Minibinder edits against dual specificity protein phosphatase 13 isoform B

The target was dual specificity protein phosphatase 13 isoform B from Otophysi, or possibly one domain of it.

Target sequence: MSSHLDEVRPGIYIGDLYAAKDRPMLQALNISHVLNAAHGKYNINTGPVLPQRREFIRTALSTPEGKVLVHCAMGLSRSATLVLAYLMIEEKMTLVEAITAVAQNRNICPNMGFLEQLRTLDTQLQNQHSAI

Starting binder: DDDDDDDDYVAIYIEVKAKNEKEARIVAIKIAILLLLIYKYNNGDDDEDDREYAIETLLKTKREMILPSKDGRYLAVISVPKSLFKPR

The predicted pose of the binder on its target:
């Protein structure tokens, strides 16, 4: 069973709604930024939501000792998908590398629709890097 | 919420070396079954009917994605119902 909150990369936490509401724990961990990934339906490959969410995370991590919690209701699918996409775009990881890094620290379970979107993103990023 | 539509599932991550994706899928599913059976044995679930049910349930779920890595390796992401990991 997954914990309410796990640090999956330096300064990046994934958690559920209980972790997001636990202000004493967030203060004890010095988590400075909280990103709610549980808004509506979205596609990580289209629309403006992913660039805005990526910028939030990047800004948090650029702050000295900044730490960000990315959460949804269970912290297994949507928040994990957003963090995986962030690592792929901003840290230049392949999808396999991103999953490997995150899954070691939290038992994430992106749904099949999100996994397909991440696979599409992975192909797009590989093509962009190869074309340059 | 939309990300909670899979809150009844847990993912098993298995890296395999195989000559192609089809072989990787077959090998990874076999390993996932073995891991599930080891889990159940370690938690006192040595009932033959429970083992057969667990295997059938895993095979019927059909929630897997095989991601190619490097050097002939694949990462299999196999989602199974959480109920397979709960005590009876």
């Amino acid at each position: 069973m997954s914990s309410h909150l796990d640090e999956v990369r330096p300064g990046i936490y994934i958690g559920d709604l209980y972790a997001a509401k636990d202000r004493p724990m967030l203060q004890a961990l010095n988590i400075s930024h909280v990103l709610n990934a549980a808004h509506g339906k979205y596609n990580i490959n289209t629309g403006p939501v992913l660039p805005q969410r990526r910028e939030f995370i990047r800004t948090a991590l650029s702050t000295p000792e900044g730490k960000v919690l990315v959460h949804c209701a269970m912290g297994l699918s949507r928040s994990a998908t957003l963090v995986l996409a962030y690592l792929m775009i901003e840290e230049k990881m392949t999808l396999v590398e991103a999953i490997t890094a995150v899954a070691q620290n939290r038992n994430i379970c992106p749904n099949m629709g999100f996994l397909e979107q991440l696979r599409t993103l992975d192909t797009q990023l590989q093509n962009q890097h190869s074309a340059i | 919420d939309d990300d909670d539509d899979d809150d009844d599932y847990v993912a098993i991550y298995i890296e395999v070396k195989a000559k192609n994706e089809k072989e990787a899928r077959i090998v990874a599913i076999k390993i996932a079954i073995l891991l599930l059976l080891i889990y159940k044995y370690n938690n006192g679930d040595d009932d033959e009917d429970d083992r057969e049910y667990a295997i059938e349930t895993l095979l019927k779920t059909k929630r897997e994605m095989i991601l190619p890595s490097k050097d002939g390796r694949y990462l299999a992401v196999i989602s199974v119902p959480k109920s397979l990991f709960k005590p009876r």

Nothing was measured experimentally; all structures and binding outcomes are computational predictions.

Mutant 1. The edits V27K and S83E left the calculation indifferent between this mutant and the starting design. Binder position 27 lay in the first helix and position 83 in a loop, and neither had a steady contact with the target before or after. The new charges apparently sat too far from the target to matter. The starting design remained the incumbent.

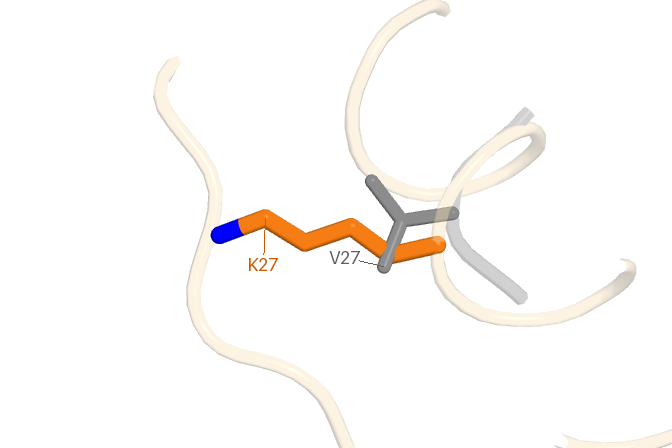
Close-up of V27K, with the old side chain gray and the new one orange; target residues, blue in close-ups, are too distant to be drawn here. In every panel, a dashed line is a polar contact in that particular model; the discussion ignores those that don't recur across predictions.

Mutant 2. A11F with V77S was strongly disfavored by the calculation. In the incumbent, A11 on the binder's first strand rested against target C109, and V77 on the third strand against target L115. The mutant could not be placed on the target with confidence, so its contacts were unknown. A phenyl ring may have been too bulky for the alanine's space, or serine may have given up a useful hydrophobic contact, but the two effects could not be separated.

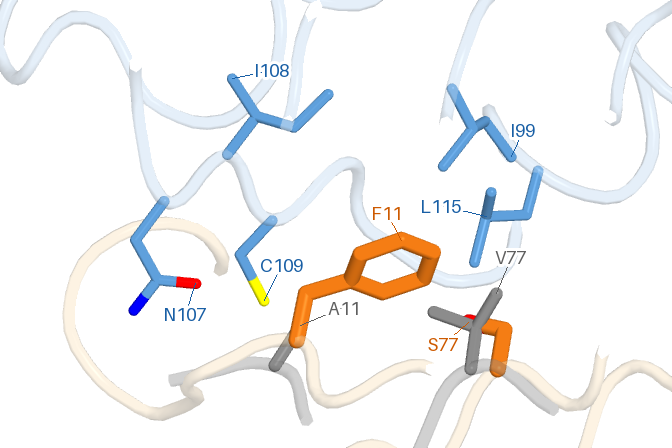
A11F and V77S, shown with target I99, N107, I108, C109 and L115.

Mutant 3. D1I and V10W together were disfavored. Binder D1, at the tip of the acidic N-terminal loop, had lain against target A38, whereas isoleucine only grazed target Y42, F114 and Q117. On the first strand, tryptophan at position 10 skimmed target N107 and C109 just as valine had. The added hydrophobic surface thus seemed to find nowhere to bury itself, although neither edit could be blamed alone.

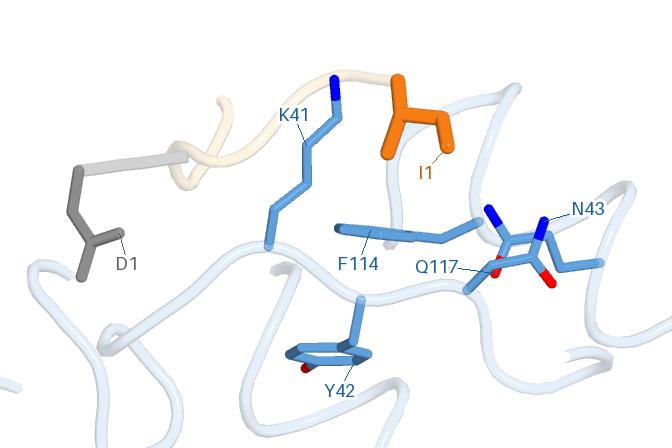
D1I, with the old binder laid onto the new pose, near target K41, Y42, N43, F114 and Q117.

Mutant 4. Pairing A11G with I26K made no appreciable difference to the calculation. Glycine gave up the alanine's packing against target C109, while a backbone hydrogen bond to target N107 appeared, and one may have offset the other. Binder position 26, in the first helix, had no lasting target contact as either isoleucine or lysine. Neither edit was kept.

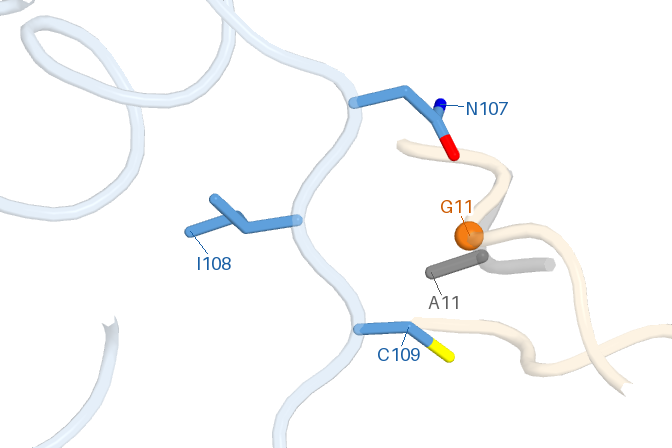
A11G beside target N107, I108 and C109.

Mutant 5. This mutant carried D1E and V77Y, and the calculation disfavored it. Binder E1 lost the contact with target A38 and only brushed target F114 and Q117. Tyrosine at 77 kept the valine's contact with target L115, reached target C109, P110 and M112, and hydrogen-bonded to the P110 backbone. Elsewhere, binder D4 gained a salt bridge to target R78, and binder D5 packed against target M74 and hydrogen-bonded to its backbone. These mostly richer contacts did not explain the outcome.

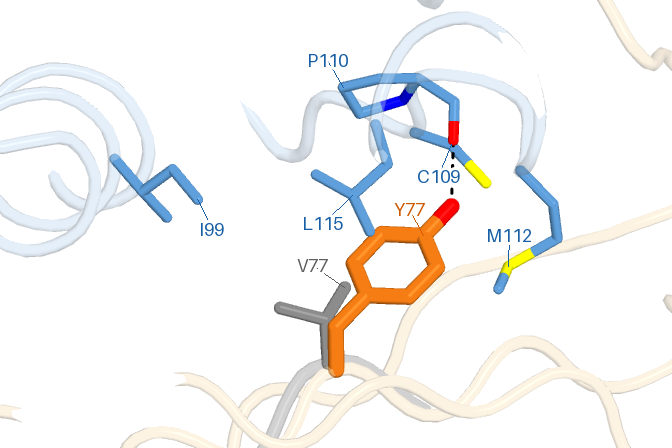
V77Y among target I99, C109, P110, M112 and L115.

Mutant 6. The single edit L75Y was strongly disfavored by the calculation. Leucine on the binder's third strand had nestled against V96 and I99 on a target helix, and tyrosine met the same residues. However, binder R63 lost its contact with target M112, while binder D5 gained packing and a hydrogen bond to the backbone at target S77. These distant changes suggested that the larger, hydroxyl-bearing ring fitted the aliphatic patch poorly and shifted how the binder sat.

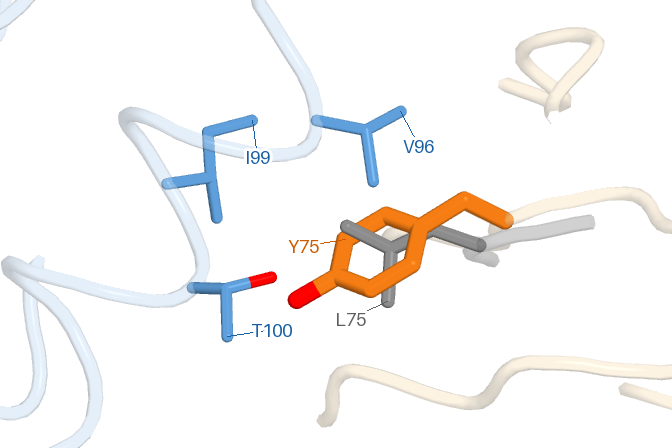
L75Y with target V96, I99 and T100.

Mutant 7. D7T was neither favored nor disfavored. In the binder's N-terminal loop, aspartate and threonine both lay against target M74. A methionine side chain offers no charged partner to a carboxylate, which may be why the negative charge was dispensable. The starting design stayed the incumbent.

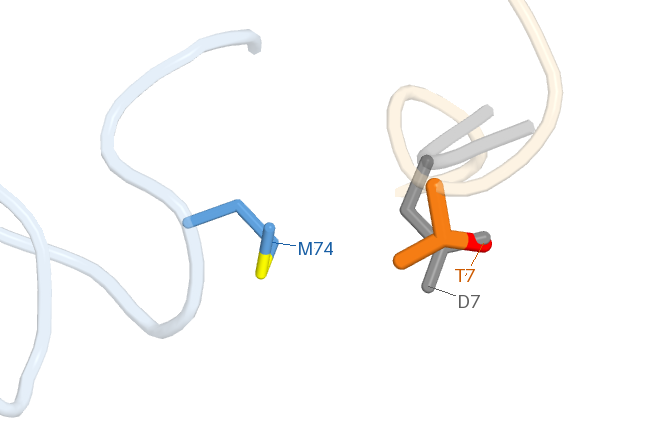
D7T next to target M74.

Mutant 8. With D6L, the calculation showed no preference. The aspartate in the binder's loop had packed against target N111, and leucine made only glancing contact with it. Loosening this contact carried no evident cost, so it probably contributed little to predicted binding.

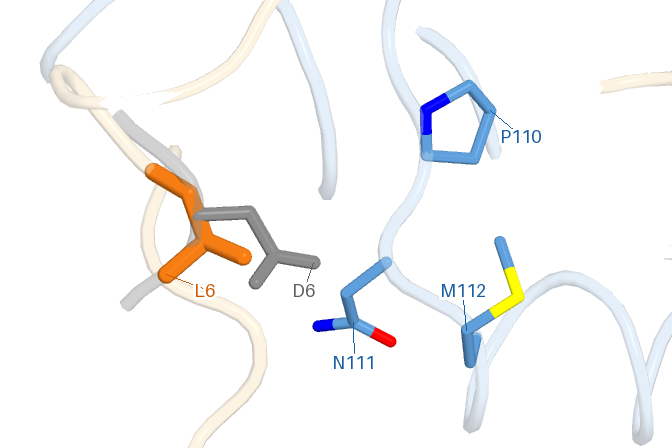
D6L near target P110, N111 and M112.

Mutant 9. Y13S was disfavored by a wide margin. Tyrosine on the binder's first strand had spanned target I99, A103 and I108 and formed a hydrogen bond to the I108 backbone. With serine, no reliable bound arrangement emerged. Serine retains a hydroxyl but has neither the ring's hydrophobic surface nor its reach. Since this edit was made alone, it pointed to the tyrosine as an anchor, without showing whether the packing or the hydrogen bond mattered more.

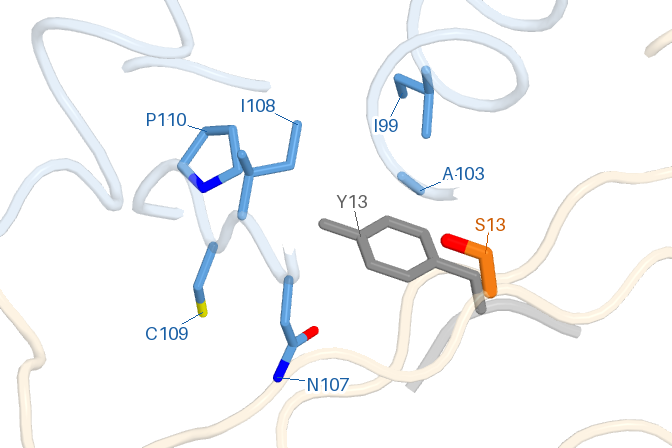
Y13S with target I99, A103, N107, I108, C109 and P110.

Mutant 10. V10I came out level with the incumbent. Valine on the binder's first strand had only skimmed target N107 and C109, and the slightly longer isoleucine settled against N107. Firmer contact between a hydrocarbon side chain and this polar loop residue seemed to be worth little, and the edit was not carried forward.

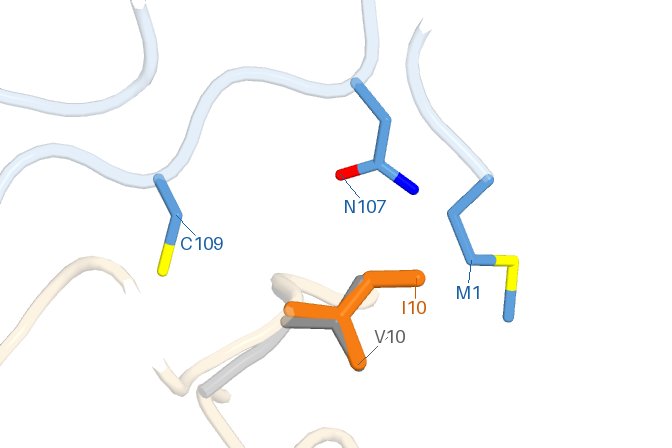
V10I alongside target M1, N107 and C109.

Mutant 11. S79Q was favored by the calculation. Serine on the binder's third strand had scarcely reached target C109. Glutamine packed against that residue and formed a hydrogen bond to the backbone of target P110. Its extra length plausibly bridged a gap, bringing an amide within reach of the proline's carbonyl while the rest of the side chain covered the cysteine. This mutant became the incumbent, and S79Q was carried forward.

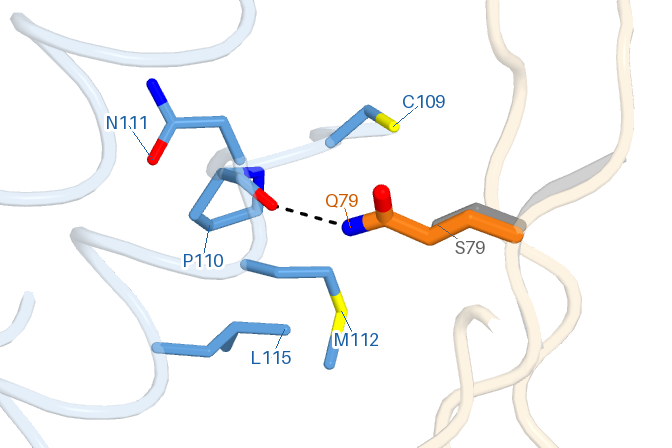
S79Q with target C109, P110, N111, M112 and L115.

Mutant 12. Adding D7Y to the new incumbent had a neutral outcome. Tyrosine lay against target M74, as aspartate had, while binder D2 lost its salt bridge to target R78. Aromatic rings often pair well with methionine, so a small gain may have balanced that loss, or both changes may have been unimportant. The edit was set aside.

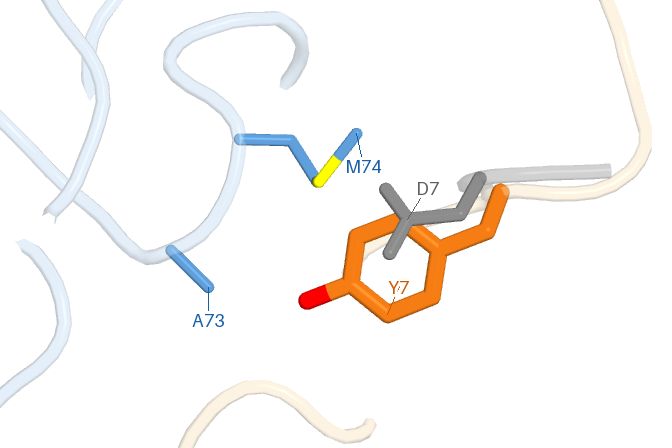
D7Y beside target A73 and M74.

Mutant 13. E15F and K82R were made together, and the calculation favored them. Glutamate at 15, on the binder's first strand, had no steady target contact, but phenylalanine packed against target V96. At loop position 82, lysine had grazed target L76, and arginine grazed both L76 and target M1. Binder D4 also gained a salt bridge to target R78 and binder K70 came to rest on target T94, while binder D6 loosened from target N111. Wider coverage of the hydrophobic patch around V96 was a plausible reason, but neither edit was tested alone. Both joined S79Q in the new incumbent.

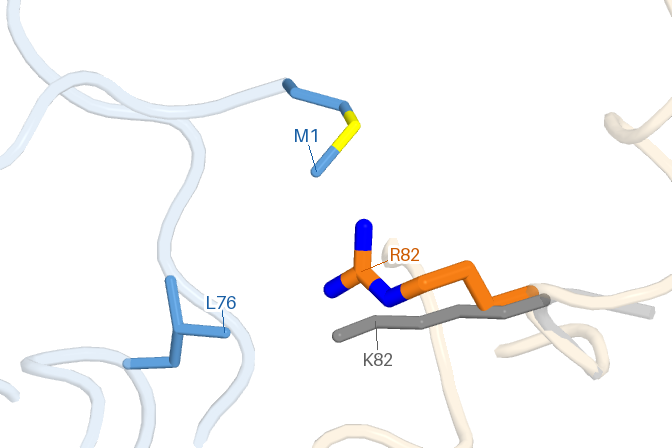
K82R near target M1 and L76.

Mutant 14. The combination of D6E and D7Y was about even with that incumbent. Binder position 6 exchanged a faint contact with target N111 for faint ones with target A73, M74 and L76. Tyrosine at 7 kept the packing against target M74 and extended it to L76. The broader footprint brought no predicted benefit, perhaps because the loop was too mobile to hold it firmly, and neither edit was retained.

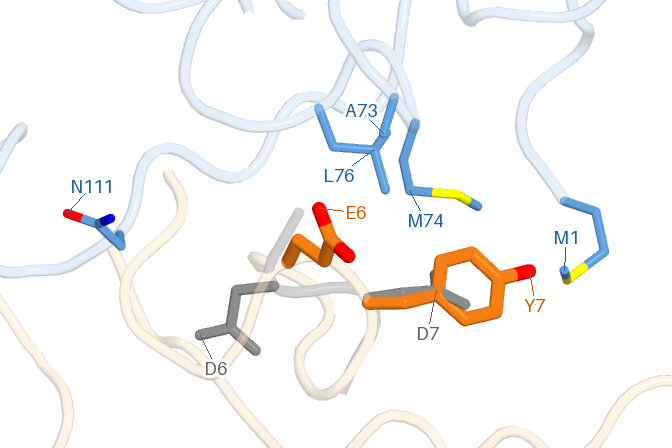
D6E and D7Y with target M1, A73, M74, L76 and N111.

Mutant 15. D7Y, now made alone on the incumbent carrying E15F, S79Q and K82R, again drew no preference from the calculation. Tyrosine took over the aspartate's contact with target M74, and binder D6 gained packing against target S77. As with threonine earlier, the site seemed to tolerate a very different side chain without rewarding it.

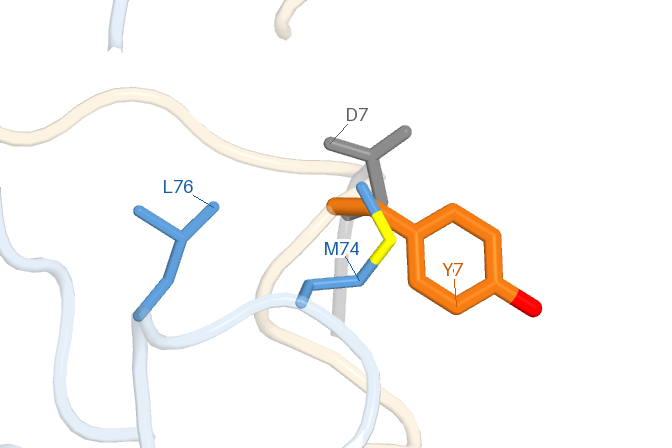
D7Y next to target M74 and L76.

Mutant 16. D6E by itself left the prediction essentially unchanged. Aspartate had lightly touched target N111, and glutamate touched target L76 and N111 just as lightly. The edit kept the charge and added a methylene group without finding a firm partner, so the lack of effect was consistent with a peripheral position. The incumbent stood.

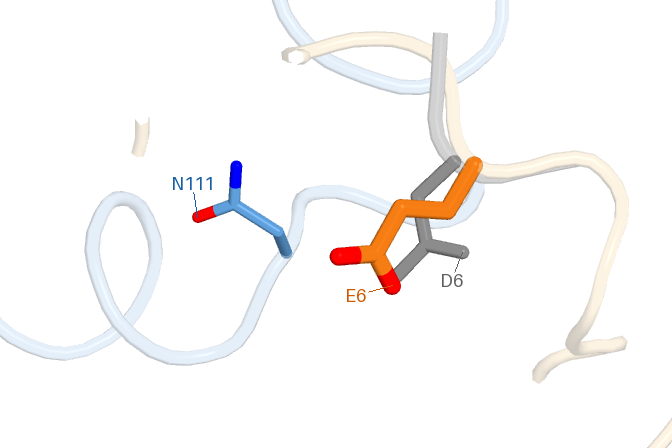
D6E beside target N111.

The best design overall was mutant 13, which differed from the start by E15F, S79Q and K82R. The calculation favored it over the starting design, and its interface was predicted with confidence.

Final binder: DDDDDDDDYVAIYIFVKAKNEKEARIVAIKIAILLLLIYKYNNGDDDEDDREYAIETLLKTKREMILPSKDGRYLAVIQVPRSLFKPR

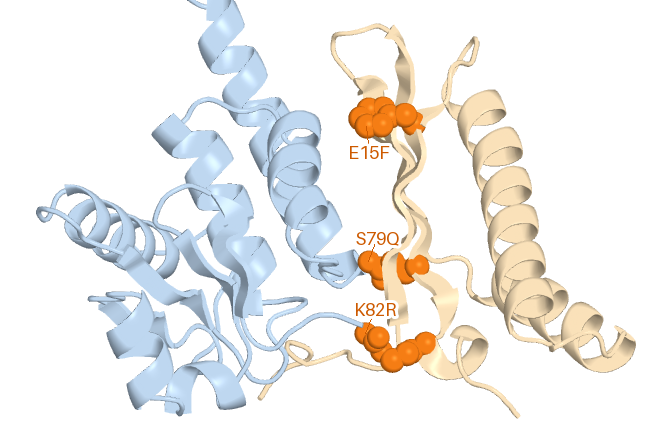
The whole final complex, with the target pale blue, the binder pale orange and the side chains that differ from the start as orange spheres.

The predictions favored a binder whose strands laid well-fitted hydrophobic side chains across the target's helices. Binder Y13 covered target I99 and A103 and hydrogen-bonded to the I108 backbone, and binder L75 met target V96 and I99. Single edits gave the clearest support for keeping tyrosine and leucine at these positions. Binder M65 lay against target M112, L115, E116 and R119, and binder L67 against target L95, V96 and R119, although neither was varied. At binder position 79, the calculation preferred a longer polar side chain, glutamine, that reached target C109 and the P110 backbone. It also preferred phenylalanine at 15, against target V96, together with arginine at 82.

The predictions argued most strongly against shrinking binder Y13 to serine, enlarging L75 to tyrosine, or combining A11F with V77S. The pairs D1I with V10W and D1E with V77Y were also disfavored, so a small residue at 11, valine at 77 and aspartate at 1 remained the cautious choices. The binder's acidic N-terminal loop supplied a salt bridge to target R78 and hydrogen bonds to the backbone of target A73 and M74, but none of the side chains tried at its positions 6 and 7 improved predicted binding.